User: What surface of the energy transducer TonB, from Allochromatium, does this antibody Fv cover?

Target: MTALQRAIARHQHYPAGARRHGQTGVATLAFVIESDGRLSQIRLAQSSGHASLDQAALQALARLGRFDPIPKSIGRSRWSLRIPIRFDLK

Starting Fv: VH: EVQLVESGGGLVQPDGSLRLSCAVSGYSAIPGYDWNWIRQAPGKGLEWVASVNPLGFKTYNPSVKGRITISRDDSKNTFYLQMNSLRAEDTAVYYCARADYDGTYIYLDVWGQGTLVTVSS VL: DIQLTQSPSSLSASVGDRVTITCRASQSISPNEGKDRNWYQQKPGKAPKLLIYAASKLQSGVPSRFSGSGSGTDFTLTISSLQPEDFATYYCQQVYGLPSTFGQGTKVEIK

Here is the predicted structure of the unmutated complex.
Amino acid sequence: MTALQRAIARHQHYPAGARRHGQTGVATLAFVIESDGRLSQIRLAQSSGHASLDQAALQALARLGRFDPIPKSIGRSRWSLRIPIRFDLK
Amino acid sequence: EVQLVESGGGLVQPDGSLRLSCAVSGYSAIPGYDWNWIRQAPGKGLEWVASVNPLGFKTYNPSVKGRITISRDDSKNTFYLQMNSLRAEDTAVYYCARADYDGTYIYLDVWGQGTLVTVSS
Amino acid sequence: DIQLTQSPSSLSASVGDRVTITCRASQSISPNEGKDRNWYQQKPGKAPKLLIYAASKLQSGVPSRFSGSGSGTDFTLTISSLQPEDFATYYCQQVYGLPSTFGQGTKVEIK
């Protein structure tokens, strides 16, 4: 699991209603990391199949708001990413 | 100039396996781009198969449902498509393609020449 | 999945004609921006070539007779004055959702 995935997971909250109804899935988010590390243009690229999980994923990225500056090896001033956010029940 | 060259295509029996390679040459930074496989069945249109980004996140077309794995090896400037449990409908020319971005808007700006995979019936 | 339907599936036109190819998405693609769509040209035996990205931006080296437009579910590729080298099959693509999908293609034949 990448440092970015761990950072997102720290801000991820499983909706109580989704948990009660056994809803699981993977929401894929699209966003940009700006040169200073700020996250922008956050949107849903693929639904998890459940609106509450999709909103929870969007909120996790919004709460994170910022990550590390773009590594120089990426070679870009803005970096576009698509990242899966998994919701599993144990 | 960035060039993509696919290899590893050929004739394979049903339920067989095949590994495709895409060698990247030129002076583009592999870590900064997403890399894709697109396929085209004979006489048919284009189908997106898989993508991998610089952090190693992978996305797949549901149509390849656990049978196909994309990977990258930055040390070799190469990325791969591992194909298992092959079926007749997997017969196609397989292209590798580089994705660039304008904001969140992704596009495939460089394509390889394609490699033919034929799954015998 | 977002399905794309191109219209027409094939056409025949004379050199100099204005040609319009329509691509309709099964659901609206980002109504605020509409830029998650691309167009590709493919000649027989060759790999596809990017023509238009972000709905309307012309890729480097592509002649200005090609243009793209549209919003919501519908977007178009226009060739303002068809040339002999434009004989090819054209594909639209959406990159808003996953899986990314292509239209079924439009074959353009020169009369």
């Amino acid at each position: 699991m990448t440092a970015l995935q761990r950072a997102i997971a720290r801000h991820q909250h499983y909706p109580a209603g989704a948990r009660r109804h056994g809803q699981t899935g993977v929401a894929t988010l699209a966003f940009v990391i700006e040169s200073d590390g700020r996250l922008s243009q956050i949107r849903l690229a693929q639904s998890s199949g459940h609106a509450s999980l999709d909103q929870a994923a969007l909120q996790a990225l919004a709460r994170l708001g910022r990550f590390d500056p773009i590594p120089k090896s990426i070679g870009r001033s803005r970096w576009s990413l698509r990242i899966p956010i998994r919701f599993d029940l144990k | 100039e960035v060039q993509l060259v696919e290899s590893g295509g050929g004739l394979v029996q049903p339920d067989g396996s095949l590994r495709l390679s895409c060698a990247v040459s030129g002076y583009s930074a592999i870590p900064g781009y997403d890399w894709n496989w697109i396929r085209q069945a004979p006489g048919k249109g284009l189908e997106w198969v898989a993508s991998v980004n610089p952090l190693g996140f992978k996305t797949y077309n549901p149509s390849v449902k656990g049978r196909i794995t994309i990977s990258r090896d930055d040390s070799k400037n190469t990325f791969y498509l591992q194909m298992n449990s092959l079926r007749a409908e997997d017969t196609a020319v397989y292209y590798c393609a580089r994705a660039d971005y304008d904001g969140t808007y992704i596009y495939l700006d460089v394509w390889g020449q394609g490699t033919l995979v034929t799954v015998s019936s | 999945d977002i399905q794309l339907t191109q219209s027409p599936s094939s056409l025949s036109a004379s050199v100099g004609d204005r040609v319009t190819i329509t691509c309709r998405a099964s659901q609206s693609i980002s109504p605020n921006e509409g830029k998650d769509r691309n167009w590709y040209q493919q000649k027989p035996g060759k790999a596809p070539k990017l023509l238009i990205y972000a709905a309307s931006k012309l890729q480097s080296g592509v002649p200005s007779r090609f243009s793209g437009s549209g919003s919501g579910t519908d977007f178009t590729l226009t060739i303002s004055s068809l040339q002999p080298e434009d004989f090819a099959t054209y594909y639209c693509q959406q990159v808003y959702g996953l899986p990314s999908t292509f239209g079924q293609g439009t074959k353009v034949e020169i009369k």

Model: It covers a strand around target Trp79 to Pro84, the preceding loop at Arg76, and another strand around Arg43 to Gln46. All structures and binding outcomes here are computed predictions, not measurements. Binder residues are marked HC or LC, for heavy or light chain, and unmarked residues are the target's. Numbering is sequential along each chain.

User: Taking this Fv as the parent sequence, what does HC D100R do?

Model: HC Asp100, in CDR-H3, forms a salt bridge with Arg76. The variant ranks far worse, and the model cannot place it reliably. Reversing the charge probably turns attraction into repulsion.

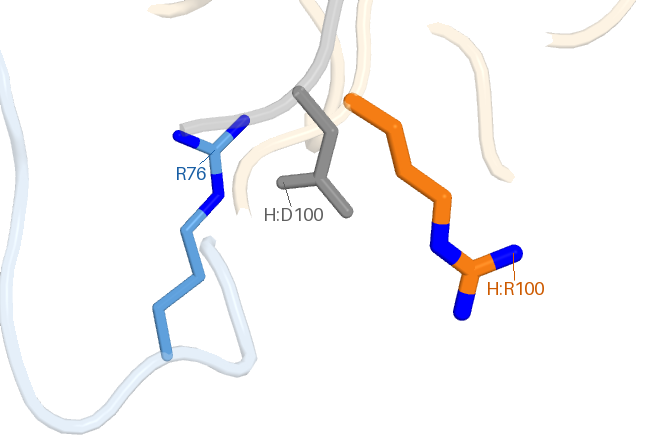
HC D100R beside target Arg76, with the old side chain gray, the new one orange and the target blue. These views use one predicted model apiece and draw its polar contacts as dashes; a bond that most other predictions lack is treated as absent in the text.

User: What about LC D36R?

Model: LC Asp36, in CDR-L1, grazes Arg43. By the model, this variant is less likely to bind. The new arginine lies against Arg43, and the like charges may cost more than is gained from a new salt bridge between LC Glu33 and Arg43.

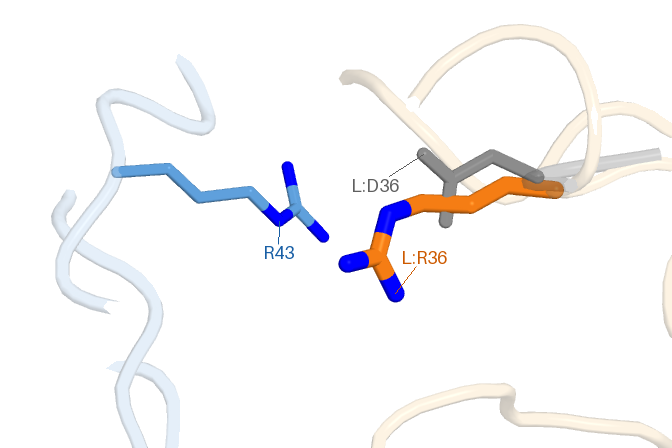
LC D36R beside target Arg43.

User: And HC F57M, LC D36R and LC Y96F together?

Model: HC Phe57, in CDR-H2, rests against Gln5, Ile83 and Pro84. LC Asp36 grazes Arg43, while LC Tyr96, in CDR-L3, leans on it and makes a backbone hydrogen bond to it. The combination ranks far worse, with no dependable binding geometry. Charge repulsion may contribute, but the other two mutations cannot be judged separately.

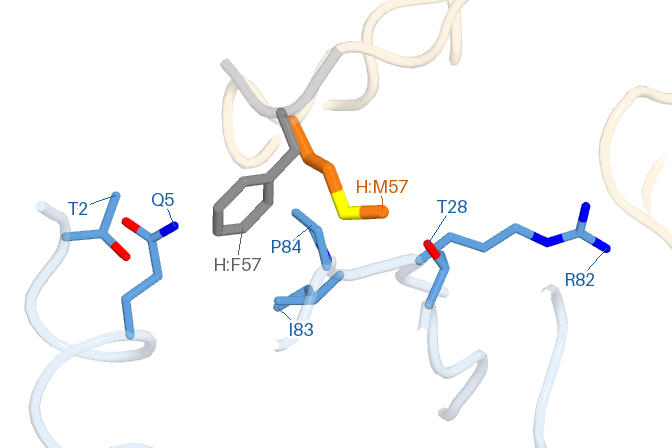
HC F57M, overlaid on the parent's pose, with target Thr2, Gln5, Thr28, Arg82, Ile83 and Pro84.

User: How does HC D100L fare?

Model: It replaces the aspartate paired with Arg76. Binding is far less likely, by the model, and no clear placement emerges. Leucine is roughly aspartate's shape but uncharged, which suggests that losing the acid hurts even without repulsion.

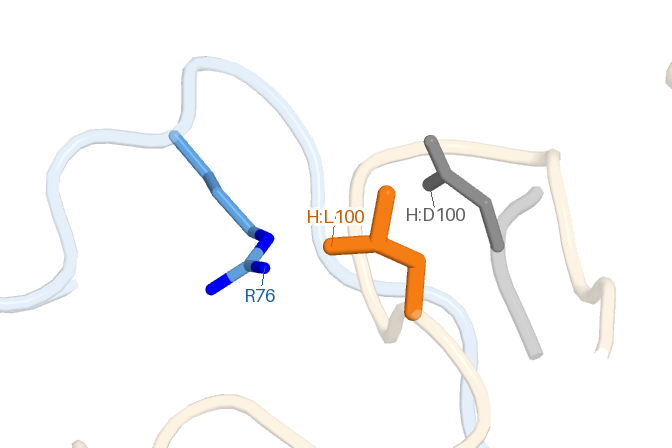
HC D100L beside target Arg76.

User: What happens with HC P54L, HC D100S and HC T104I?

Model: HC Pro54, in CDR-H2, sits against Trp79, HC Asp100 pairs with Arg76, and HC Thr104, in CDR-H3, contacts Phe31 and Gln41. This variant ranks worse. HC Leu54 keeps Trp79 and HC Ile104 adds Arg43 to its neighbours, but HC Ser100 finds no lasting partner. The missing salt bridge is a plausible cause, though it is not isolated here.

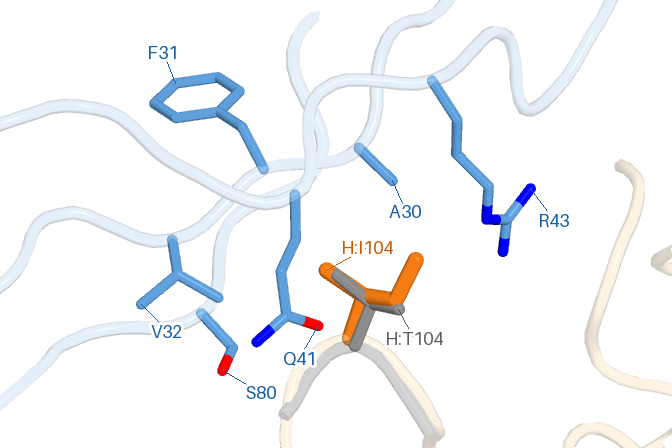
HC T104I among target Ala30, Phe31, Val32, Gln41, Arg43 and Ser80.

User: And HC P31I?

Model: HC Pro31, in CDR-H1, only brushes Ser73 and Ile74. The mutation ranks worse. Isoleucine brushes the same residues, so the contacts do not explain the drop.

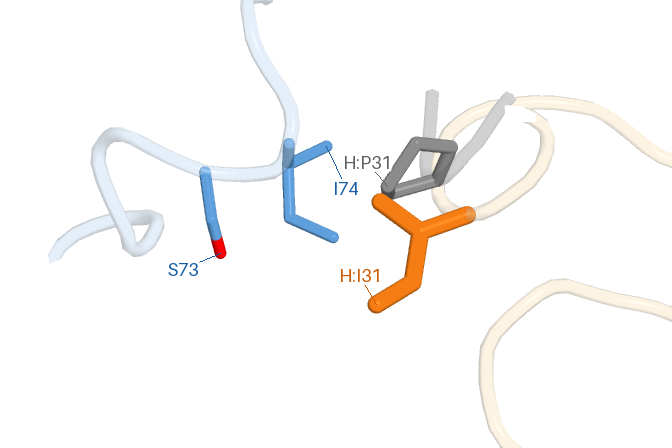
HC P31I near target Ser73 and Ile74.

User: What does HC Y101L do?

Model: HC Tyr101, in CDR-H3, lies against Ser80. With leucine, the Fv is less likely to bind, by the model. The new residue merely skims Arg76, Arg78, Trp79 and Ser80, and HC Thr104 loses Phe31, although some packing appears elsewhere. The broad aromatic ring probably covers this strand better.

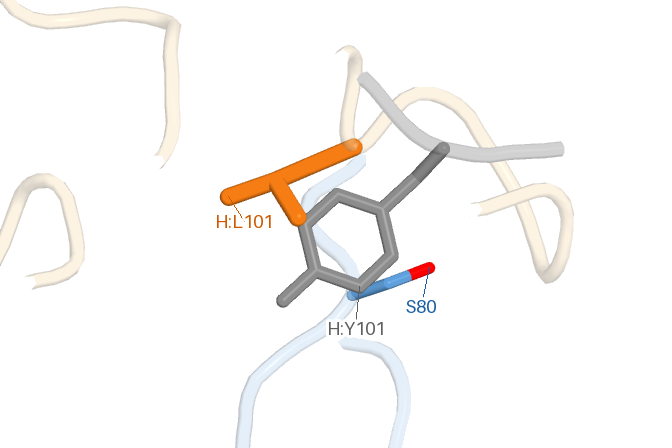
HC Y101L beside target Ser80.

User: How about HC D100Y?

Model: The aspartate again starts out bridged to Arg76. Tyrosine ranks far worse, leaving the model unsure where the Fv sits. A bulky neutral ring apparently cannot stand in for the negative charge.

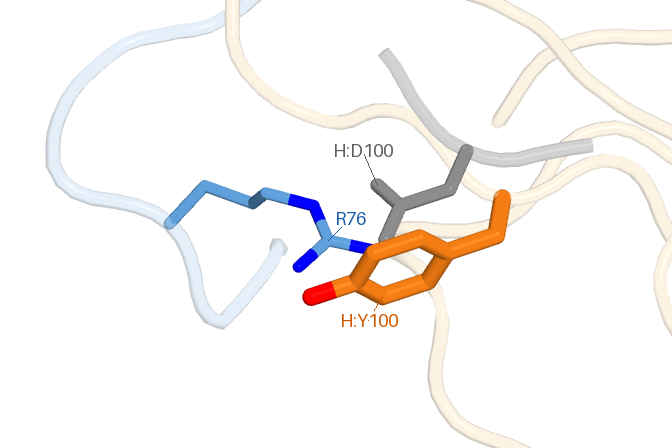
HC D100Y beside target Arg76.

User: And HC L55I?

Model: HC Leu55, in CDR-H2, nestles against Trp79 and Leu81. Its isomer ranks worse. Isoleucine keeps Trp79 but loses Leu81, perhaps because branching nearer the backbone fits this hydrophobic patch less well.

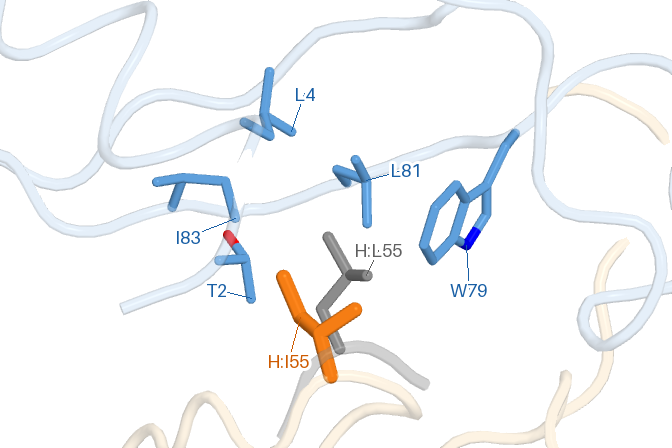
HC L55I among target Thr2, Leu4, Trp79, Leu81 and Ile83.

User: What comes of HC Y101N?

Model: This removes the ring that lies against Ser80. By the model, binding becomes less likely. Asparagine contacts Trp79 and Ser80 and makes hydrogen bonds, involving backbone atoms, with Arg76 and Ser80, but HC Thr104 loses Phe31. Leucine brings the same loss, so the tyrosine may help position the loop.

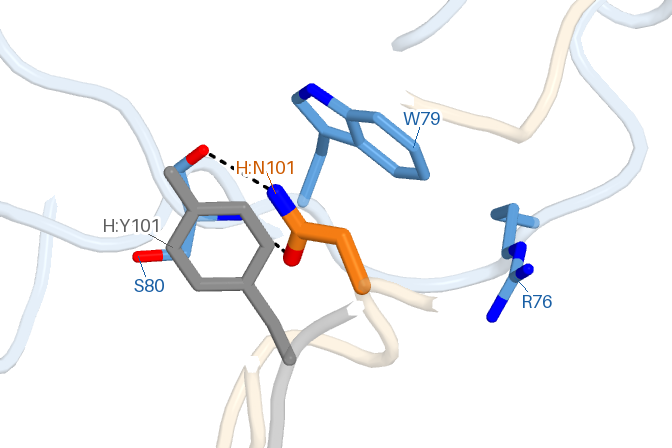
HC Y101N with target Arg76, Trp79 and Ser80.

User: What if HC Y101N comes with HC G32Y and LC G97D?

Model: HC Tyr101 covers Ser80, HC Gly32 in CDR-H1 makes a backbone hydrogen bond to Arg76, and LC Gly97 in CDR-L3 just reaches Ala45. The trio ranks worse. HC Tyr32 keeps the Arg76 bond and adds Ser73 and Ile74, LC Asp97 forms a salt bridge with Arg43, and HC Asn101 behaves as it does alone. However, HC Gly103 loses its backbone bond to Ser80 and HC Thr104 loses Phe31, so a disturbed CDR-H3 may outweigh the gains. The parent sequence is still the starting Fv.

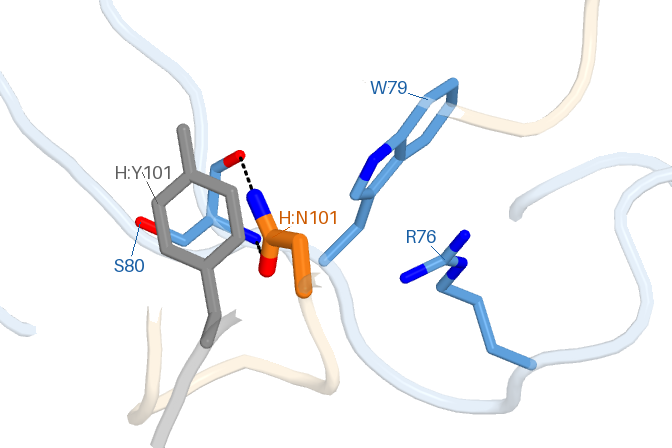
HC Y101N in the combined variant, with target Arg76, Trp79 and Ser80.

User: How does HC F57L fare?

Model: The phenylalanine spans Gln5, Ile83 and Pro84. This variant ranks better and becomes the parent sequence. Leucine itself keeps only Ile83, but HC Pro31 now meets Ile74, HC Asn53 meets Leu81, and HC Leu55 meets Leu4. Meanwhile, LC Tyr96 lets go of Arg43 and LC Leu98 loses its backbone bond to Ala45. The smaller side chain may let the heavy chain settle closer, at some cost to the light chain.

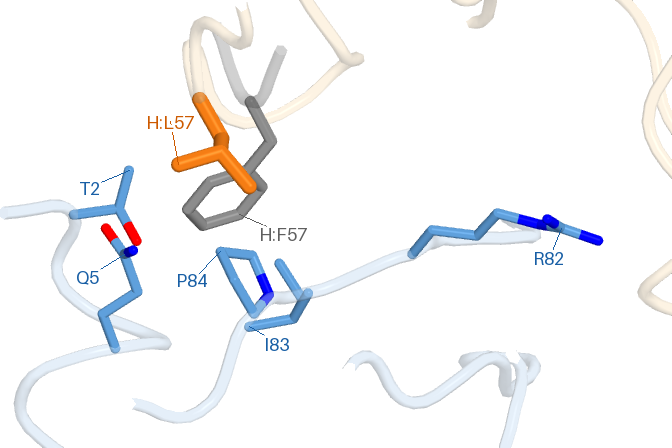
HC F57L among target Thr2, Gln5, Arg82, Ile83 and Pro84.

User: What about HC P31G, HC N53Q and HC I106L?

Model: HC Pro31 contacts Ile74, HC Asn53 in CDR-H2 contacts Leu81, and HC Ile106 in CDR-H3 contacts Arg82. The variant is more likely to bind, by the model, so all three mutations join the parent sequence.

HC Gln53 keeps Leu81 and hydrogen-bonds to the backbone of Arg82, while HC Gly31 and HC Leu106 touch the target only lightly. HC Leu57 gains Gln5 and LC Tyr96 bonds to the Ala45 backbone, though HC Leu55 loses Leu81. Glutamine's longer reach could help, but no single mutation can take the credit.

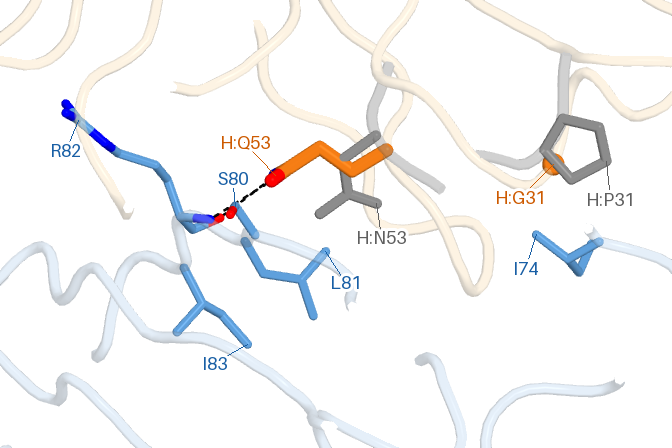
HC N53Q and HC P31G with target Ile74, Ser80, Leu81, Arg82 and Ile83.

User: And LC V95E?

Model: LC Val95, in CDR-L3, makes a backbone hydrogen bond to Arg82. Glutamate ranks better and is carried into the parent sequence. It keeps that bond, while HC Leu57 gains Leu81, HC Tyr101 gains Arg76, and LC Tyr96 recovers its backbone bond to Arg43. HC Gln53 loses Leu81, and LC Asp36 loses the salt bridges it has with Arg43 and Arg82 in the preceding parent. An acid may suit this arginine-rich surface, but the glutamate forms no salt bridge of its own, so the reason is uncertain.

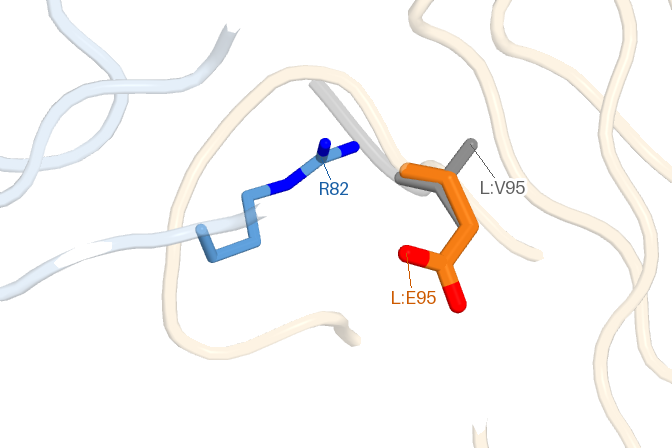
LC V95E beside target Arg82, with the old binder overlaid on the new pose.

User: What does LC P99S do?

Model: LC Pro99, in CDR-L3, has only glancing contact with Gln46. The variant ranks about the same, and the parent sequence keeps proline. Serine makes no consistent contact. HC Leu57 loses its packing, while HC Leu55 regains Leu81 and LC Asp36 pairs with Arg43 again, so the shifts may cancel.

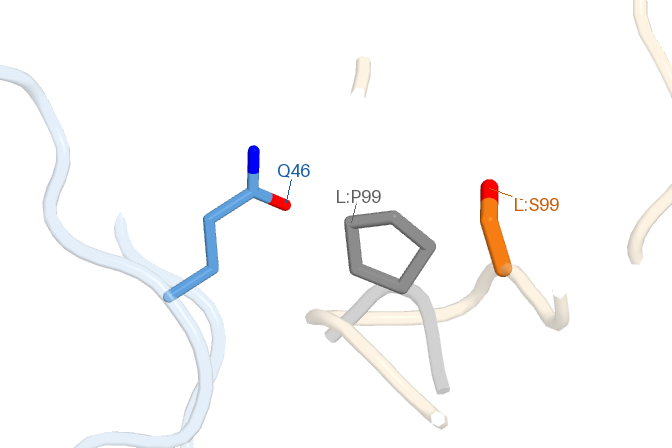
LC P99S near target Gln46.

User: Which design is best overall?

Model: The one carrying HC P31G, HC N53Q, HC F57L, HC I106L and LC V95E. It ranks far better than the starting Fv, and its interface is predicted with confidence.

Its sequence: VH: EVQLVESGGGLVQPDGSLRLSCAVSGYSAIGGYDWNWIRQAPGKGLEWVASVQPLGLKTYNPSVKGRITISRDDSKNTFYLQMNSLRAEDTAVYYCARADYDGTYLYLDVWGQGTLVTVSS VL: DIQLTQSPSSLSASVGDRVTITCRASQSISPNEGKDRNWYQQKPGKAPKLLIYAASKLQSGVPSRFSGSGSGTDFTLTISSLQPEDFATYYCQQEYGLPSTFGQGTKVEIK

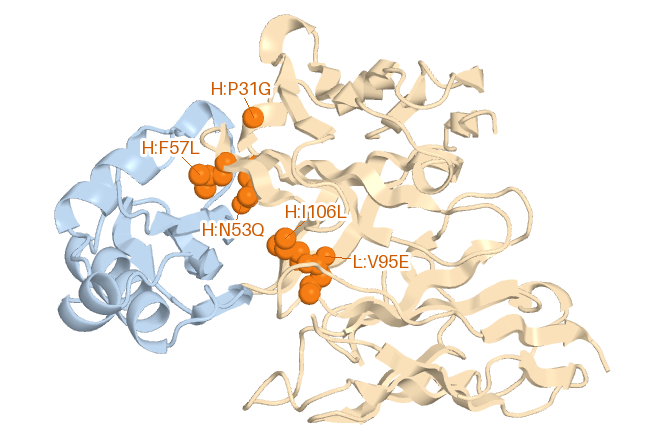
The whole final complex, with the target pale blue, the binder pale orange and the side chains that differ from the start as orange spheres.

User: So what does this target want from a binder?

Model: The predictions favor aspartate at HC 100 facing Arg76, tyrosine at HC 101 over Ser80, and leucine at HC 55 against the hydrophobic patch around Trp79. Leucine is preferred to phenylalanine at HC 57, near Ile83, and glutamate to valine at LC 95, near Arg82. HC Gly31, HC Gln53 and HC Leu106 are favored as a set. Backbone hydrogen bonds from HC Gly103, HC Thr104, LC Glu95, LC Tyr96 and LC Leu98 hold the two strands in the modelled complex.

The predictions argue against removing the acid at HC 100, placing arginine opposite Arg76 or Arg43, using isoleucine at HC 31 or HC 55, and trading the ring at HC 101 for a smaller side chain, even one that adds hydrogen bonds.